Student: The target is a helix-turn-helix protein from Alphaproteobacteria.

Target sequence: MLDVTAESHNQSETLDLNALSASSFLTRVQLAPVIGFSLQTLKRWAGEGKGPRITYLENRPRYQVSDVLDWIEEGRK

Starting nanobody, with both chains numbered sequentially: QLQLVESGGGLVQAGGSMRLSCAASRNITYDEVGWHRQAPGKQRELVAKILLVRITYADSVKGRFTISRDNTKNTVYLQMNSLKVEDTAVYYCAARPLGSRDPYWGQGTQVTVSS

The predicted pose of the binder on its target:
């Protein structure tokens, strides 16, 4: 049981499903519960060239929802 | 463990409408959820699915069928309009948790479209 939002004080990490679109960008904290992997796994995959495609906005890693969905669908082949 | 129960099937005249429901035993907001169908003597085929914001329809049902969900009720719907005799099939609800290779299936509900 991990509640990252309670530990971080960063309310911007909370995912708003009503505002979500294919073009939306997610942080690692936001993405982790959606795909069921830990933050540590996402960080490790980024360094290994694995996982969903990463877009760097102002040098910060972000995951565009469409890229996440493409990654999920590709992994099912 | 995930259980899925379909309801709403039955007999309807061509041109009519019908709404199928699929109730899940737990939250399925982040699962890939959808509807498949199997007509007699045919392979089971995808009808519609939803994965977060991405919705996919089979070409044969586009413009006539609409998939939707109510996350507060853990329920996925299939609204079927302008029904045709060729839509006659057993309709199955499926939900695949992310990270799982195989989906969970419901028992199916019969839809029969008469001319």
């Amino acid at each position: 049981m991990l509640d990252v939002t309670a530990e971080s004080h960063n309310q911007s990490e909370t995912l708003d499903l009503n505002a979500l679109s294919a073009s939306s960008f997610l942080t690692r904290v936001q993405l982790a519960p959606v795909i069921g992997f830990s933050l540590q796994t996402l960080k490790r995959w980024a360094g290994e060239g694995k996982g969903p495609r990463i877009t760097y906005l102002e040098n910060r890693p972000r995951y565009q929802v469409s890229d996440v969905l493409d990654w999920i669908e590709e992994g099912r082949k | 463990q995930l259980q899925l129960v379909e309801s709403g099937g039955g007999l309807v005249q061509a041109g009519g409408s019908m709404r199928l429901s699929c109730a899940a035993s737990r939250n399925i907001t982040y699962d890939e959820v959808g509807w498949h169908r199997q007509a007699p003597g045919k392979q089971r085929e995808l009808v519609a699915k939803i994965l977060l914001v991405r919705i996919t329809y089979a070409d044969s049902v586009k413009g006539r069928f609409t998939i939707s969900r109510d996350n507060t009720k853990n329920t996925v719907y299939l609204q079927m309009n302008s029904l045709k005799v060729e839509d006659t099939a057993v309709y199955y609800c499926a939900a695949r948790p992310l990270g799982s290779r195989d989906p969970y299936w419901g028992q199916g509900t019969q839809v029969t479209v008469s001319s």

Tutor: Every structure and outcome here is a model's prediction, not an experimental measurement.

Student: Is the nanobody's Y30M+L98Y variant a stronger binder?

Tutor: No, it is predicted to be far weaker. In the starting binder, Tyr30 in CDR1 rests against the target's Leu17 and Val34, while Leu98 in CDR3 meets the target's Ile35 and Ile72. The variant alters both hydrophobic contacts and has no reliable pose, so neither mutation can be singled out. The start remains the incumbent, our best design so far.

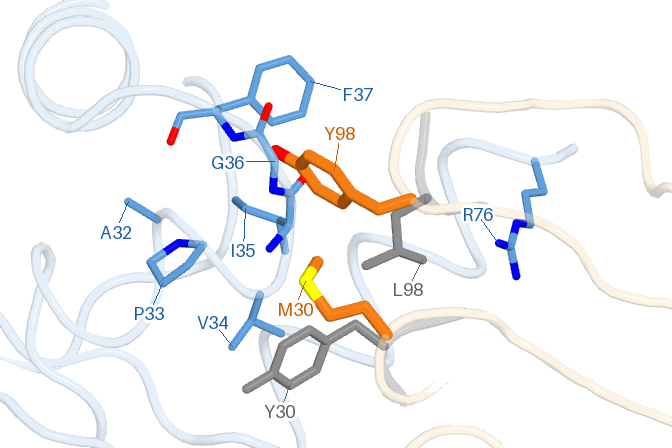
Y30M+L98Y on the earlier design's pose near target Val34 and Ile35, with old side chains gray, new ones orange and target residues blue. In every panel, a dashed line is a polar contact in that particular model; only those that persist from model to model count as bonds in the text.

Student: Does R54H+L98M disrupt the binder's association with the target?

Tutor: Yes, severely, in the prediction. The binder's Arg54, in CDR2, lies against target Leu69 and forms a salt bridge with target Asp70. Histidine is shorter and mostly neutral, so it probably cannot replace that bridge. But the binder's Leu98 changes too, and no trustworthy structure separates the effects.

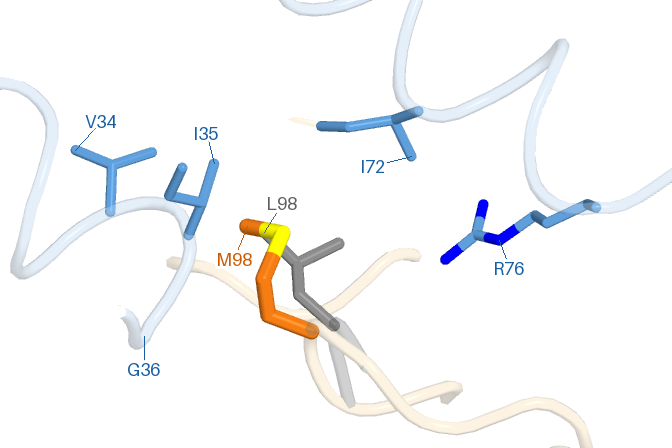
L98M on the earlier design's pose, near target Ile35 and Ile72.

Student: If R96K were the only difference from the incumbent, would binding remain the same?

Tutor: No, it is expected to decrease. Arg96 in the binder's CDR3 touches target Arg76, putting two positive charges close together. Lysine keeps that charge and may lose some of arginine's packing, though the variant cannot be placed confidently enough to tell.

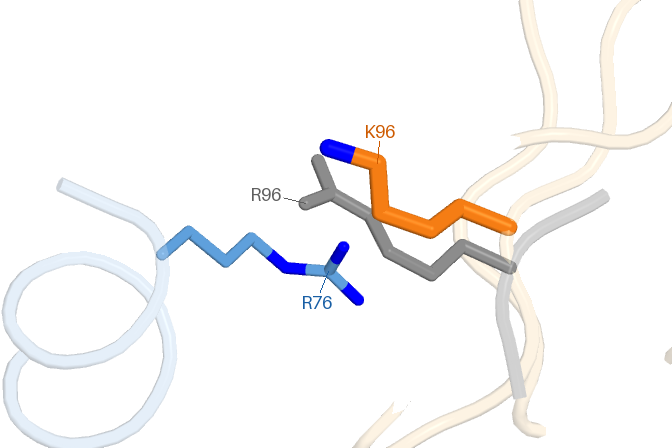
R96K beside target Arg76.

Student: Could T29N+R96L weaken the interaction?

Tutor: Unlikely; it is predicted to strengthen it, and this variant becomes the incumbent. The binder's Leu96 still touches target Arg76, now without a like charge, and its Asn29 meets target Leu17 as threonine did. Framework Asn71 of the binder gains contact with target Leu17 and a hydrogen bond to target Asn18, while binder Lys49 loses its salt bridge to target Glu73. Relief of repulsion is a plausible reason, but neither mutation appears alone.

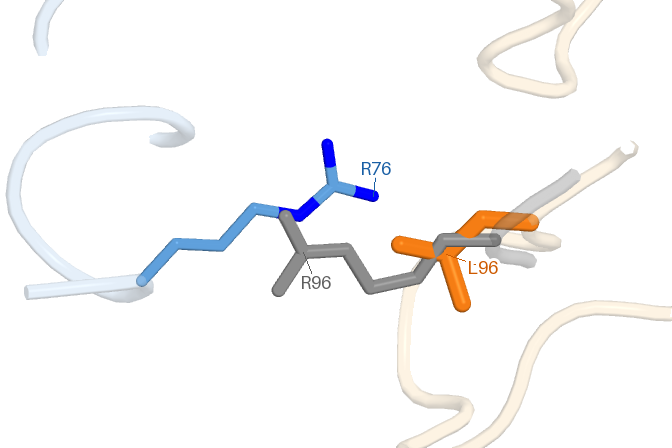
R96L beside target Arg76.

Student: With those two carried forward, does Y30F+R54N make a stronger binder?

Tutor: No, a far weaker one by prediction, with no dependable pose. The incumbent's Tyr30 sits against target Leu17, Pro33 and Val34, and its Arg54 now bridges to both Asp70 and Glu73 of the target. Phenylalanine lacks the hydroxyl, and asparagine lacks the charge and reach. Either loss could matter.

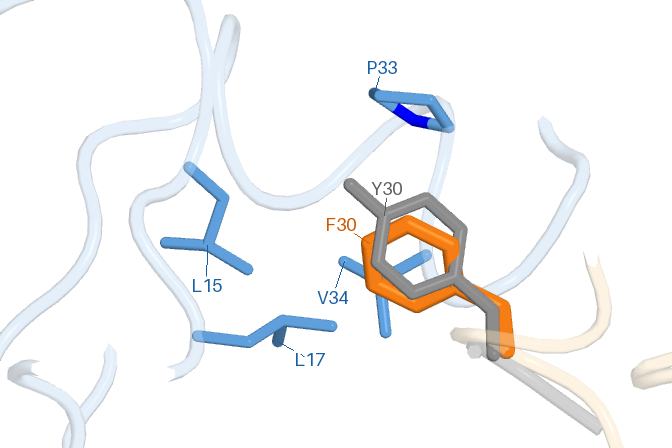
Y30F on the earlier design's pose, near target Leu17, Pro33 and Val34.

Student: Does Y30W disrupt association?

Tutor: Yes, modelled association is badly disrupted, and no convincing complex emerges. Tryptophan is still aromatic, but its larger double ring places its polar group differently. I would infer that the target patch around Leu17, Pro33 and Val34 is selective about more than hydrophobicity.

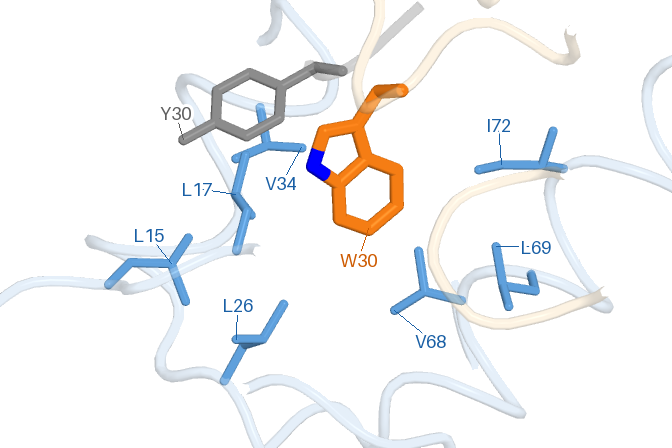
Y30W with target Leu15, Leu17 and Val34.

Student: If Y30A were the only difference, would binding stay the same?

Tutor: No, predicted binding decreases. Without the ring the binder shifts: its Ala30 touches target Ile35, and its Asn29 reaches target Val34. Binder Leu52 loses that same valine, the hydrogen bond to target Asn18 disappears, and binder Glu32 approaches the like charge of target Glu73. A small residue may leave room to resettle, which could explain why alanine costs less than tryptophan.

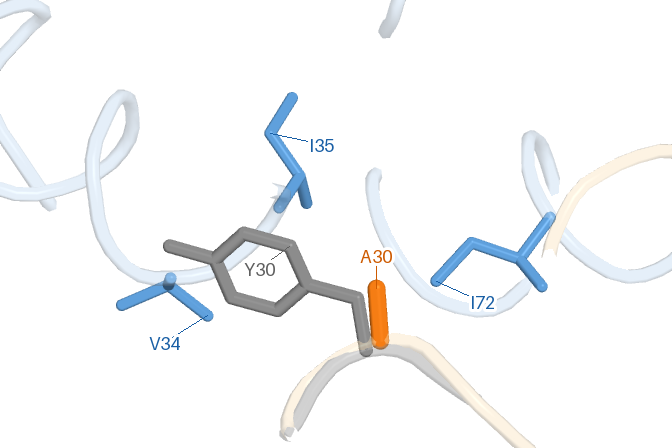
Y30A near target Val34, Ile35 and Ile72, with the old binder laid onto the new pose.

Student: Could L96Q+L98W weaken the interaction?

Tutor: Yes, it is predicted to. The binder's Gln96 keeps contact with target Arg76, and its Trp98 adds the target's Phe37 and Trp71 to the existing Ile35 and Ile72 contacts. That broader reach does not explain the decline. The bulky ring might fit awkwardly, or polar glutamine might suit its place less well than leucine.

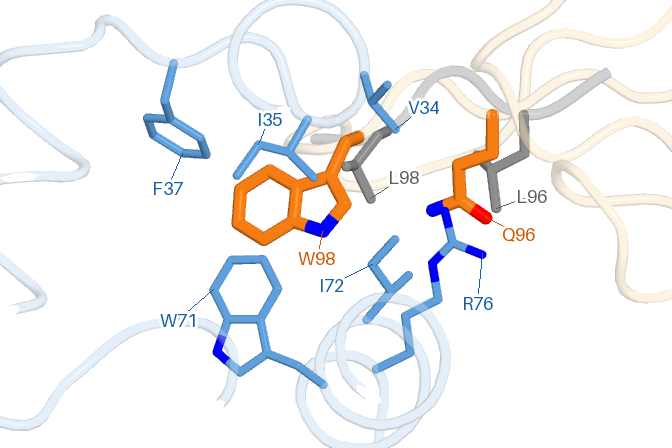
L96Q+L98W among target Ile35, Phe37, Trp71, Ile72 and Arg76.

Student: Is the R54E variant a stronger binder?

Tutor: No, it is computed to be much weaker, and its placement is uncertain. The binder's Arg54 pairs with Asp70 and Glu73, about a turn apart on a target helix. Glutamate would bring a negative charge to that acidic surface, presumably turning attraction into repulsion.

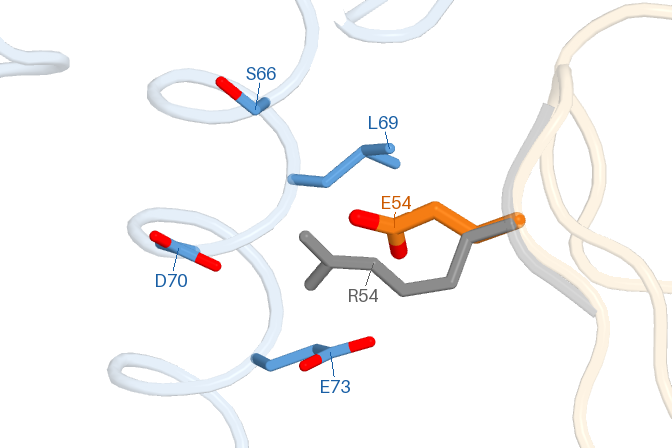
R54E on the earlier design's pose, near target Leu69, Asp70 and Glu73.

Student: Does R54K disrupt association?

Tutor: Yes, the predicted association suffers, though less than with glutamate. The binder's Lys54 still touches target Leu69 and bridges to target Glu73, but the bridge to target Asp70 is gone. Binder Glu32 also nears target Glu73, and binder Leu96 leaves target Arg76. Arginine's broad guanidinium group seems able to span both acids where lysine's single amine cannot.

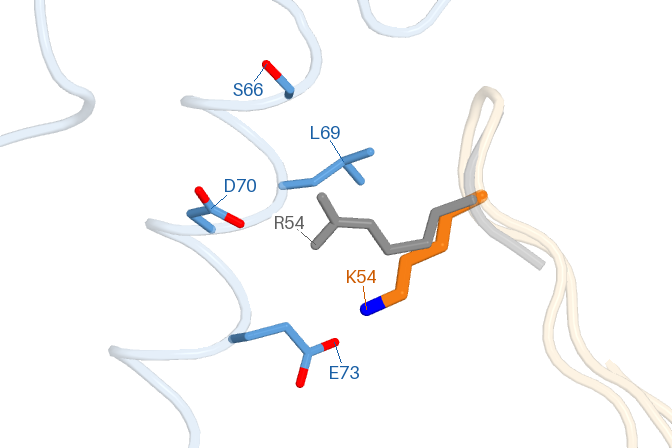
R54K facing target Leu69, Asp70 and Glu73.

Student: With V53G as the only difference, would binding be unchanged?

Tutor: No, it is expected to fall sharply. Val53 in the binder's CDR2 nestles against the target loop at Leu20, Ser21 and Ala22. Glycine removes the side chain and makes the backbone more flexible. Both could hurt, but there is no reliable pose to distinguish them.

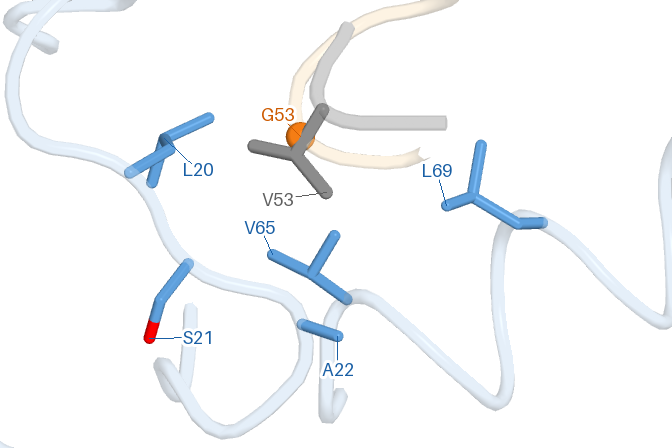
V53G beside target Leu20, Ser21 and Ala22.

Student: Could R54Y weaken the interaction?

Tutor: Yes, greatly, according to the prediction, which finds no settled arrangement. Tyrosine offers bulk and a hydrogen-bonding group, but no positive charge for the target's Asp70 and Glu73. Its rigid ring may also be unable to follow arginine's path along target Leu69.

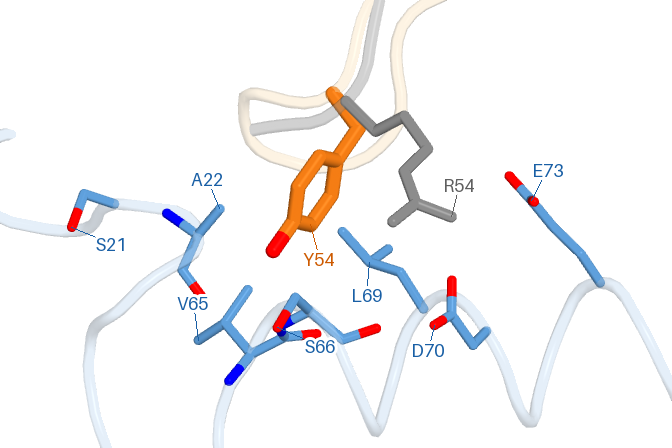
R54Y on the earlier design's pose, near target Leu69, Asp70 and Glu73.

Student: Is the L98V variant a stronger binder?

Tutor: Yes, it is predicted to be stronger, and it becomes the incumbent. The binder's Val98 touches target Ile35 and Ile72 just as leucine did, so the contacts alone do not explain the gain. Perhaps a shorter, beta-branched side chain fits this hydrophobic spot with less strain.

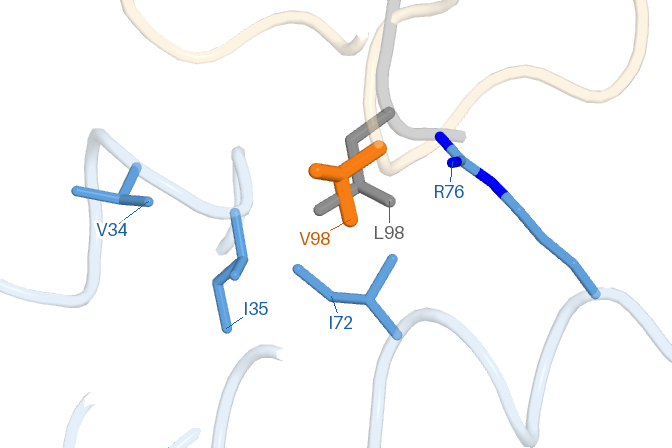
L98V against target Ile35 and Ile72.

Student: On that background, does Y30F alone disrupt association?

Tutor: Yes, modelled association is severely disrupted. The incumbent's Tyr30 contacts the target's Leu15, Leu17, Pro33 and Val34, whereas phenylalanine retains only Val34. Elsewhere, binder Leu52 loses target Val34, binder Arg54 stops packing against target Glu73, and binder Asn71 loses its hydrogen bond to target Asn18. The hydroxyl apparently helps seat the ring, although no hydrogen-bond partner for it is evident.

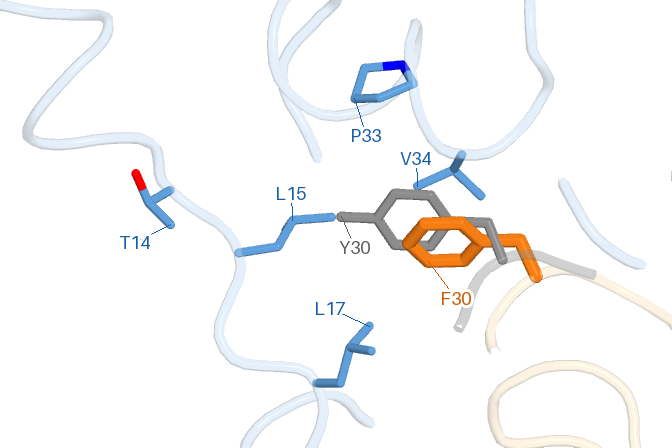
Y30F with target Leu15, Leu17, Pro33 and Val34.

Student: If G99S were the only difference from the incumbent, would binding remain the same?

Tutor: No, it is predicted to increase, so this mutation is carried forward too. Gly99 in the binder's CDR3 only grazes target Ile35. Serine settles against target Phe37, and binder Pro97 gains a backbone hydrogen bond to target Arg76. The small side chain probably adds contact surface while steadying the loop.

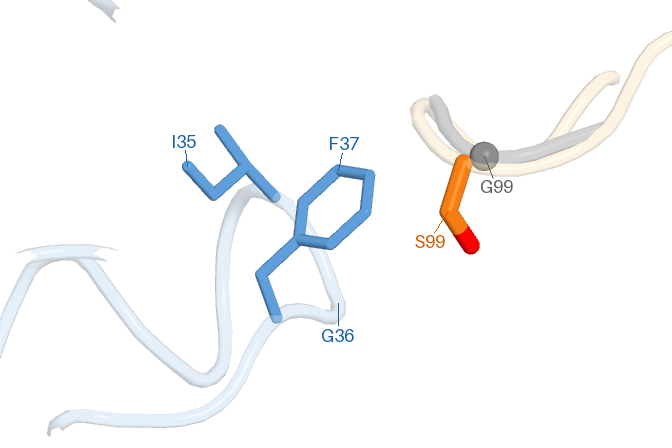
G99S beside target Ile35, Gly36 and Phe37.

Student: Could R54H by itself weaken the interaction?

Tutor: Yes, the computed loss is large, with no credible pose. This time the mutation has no partner to share the effect. Histidine likely lacks both the length and the steady positive charge needed to keep the salt bridges to target Asp70 and Glu73.

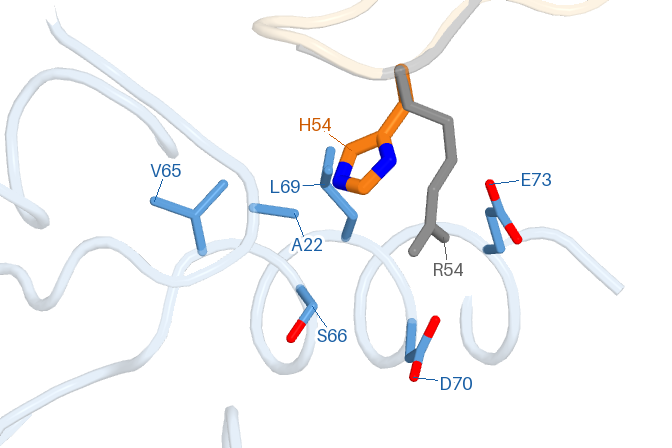
R54H on the earlier design's pose, near target Leu69, Asp70 and Glu73.

Student: Is the L51I+S99G variant a stronger binder?

Tutor: No, it is predicted to be weaker. Ile51 in the binder's CDR2 keeps leucine's contacts with target Leu69 and Ile72. Binder Gly99 loses target Phe37 and makes no lasting contact, although binder Leu96 gains a backbone hydrogen bond to target Arg76. Since G99S helps on its own, reversing it probably contributes; the effect of L51I is unresolved.

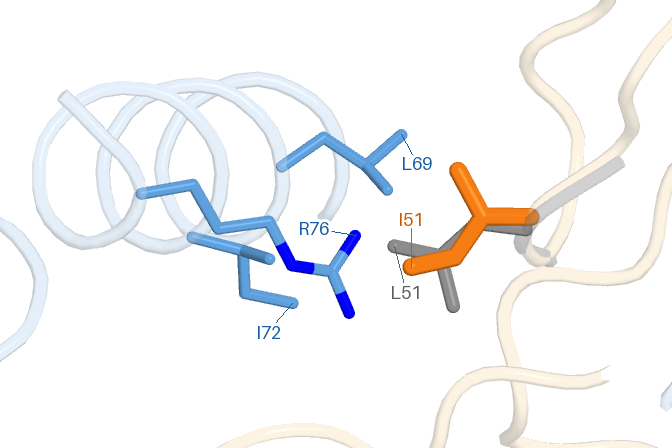
L51I against target Leu69 and Ile72.

Student: Does R54A disrupt association?

Tutor: Yes, heavily, in the prediction, and the binder cannot be positioned with confidence. Alanine's methyl group can form no salt bridge with target Asp70 or Glu73 and offers little to target Leu69. Since it is too small to crowd anything, the loss suggests that arginine's own interactions matter.

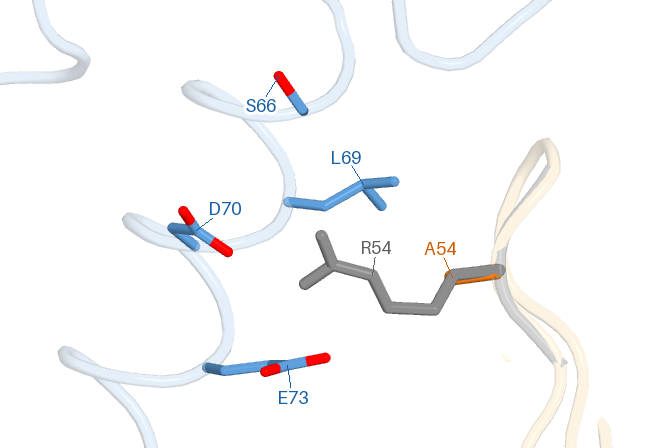
R54A on the earlier design's pose, near target Leu69, Asp70 and Glu73.

Student: Which design comes out best overall?

Tutor: The one carrying T29N+R96L+L98V+G99S. It is predicted to bind far better than the start, with a confidently modelled interface.

Its sequence: QLQLVESGGGLVQAGGSMRLSCAASRNINYDEVGWHRQAPGKQRELVAKILLVRITYADSVKGRFTISRDNTKNTVYLQMNSLKVEDTAVYYCAALPVSSRDPYWGQGTQVTVSS

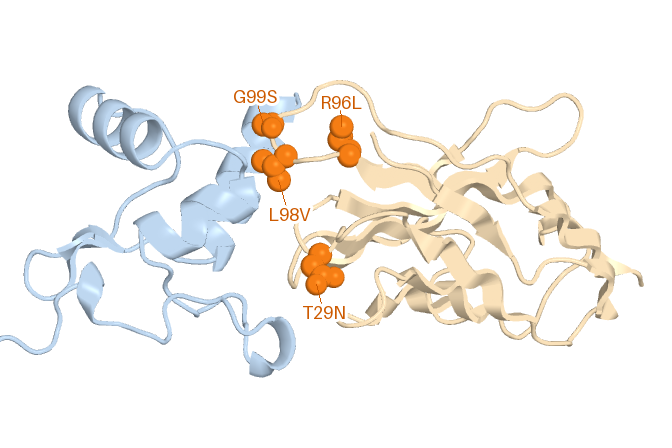
The whole final complex, with the target pale blue, the binder pale orange and side chains that differ from the start as orange spheres.

Student: What does this target want from a binder?

Tutor: The predictions favor hydrophobic packing flanked by well-placed charges. The binder's Tyr30 covers the target's Leu15, Leu17, Pro33 and Val34, and its Arg54 spans the target's Asp70 and Glu73. Every replacement tried at either position fares worse, even phenylalanine for tyrosine and lysine for arginine. Binder Val53 supplies a side chain for the target loop from Leu20 to Ala22, while binder Leu51 and Leu52 gather around target Leu69. The binder's Asn29 and Asn71 meet target Leu17, and its Glu32 pairs with target Arg76, though none of these three is examined alone.

In CDR3, the predictions favor compact residues: valine at binder position 98 against target Ile35 and Ile72, and serine at 99 against target Phe37. Uncharged leucine at binder position 96 seems to suit target Arg76, and larger residues at 98 look unpromising, but both lessons rest on paired mutations. Above all, the predictions argue against giving up the binder's Tyr30, reducing its Val53 to glycine, or removing or reversing the positive charge of its Arg54.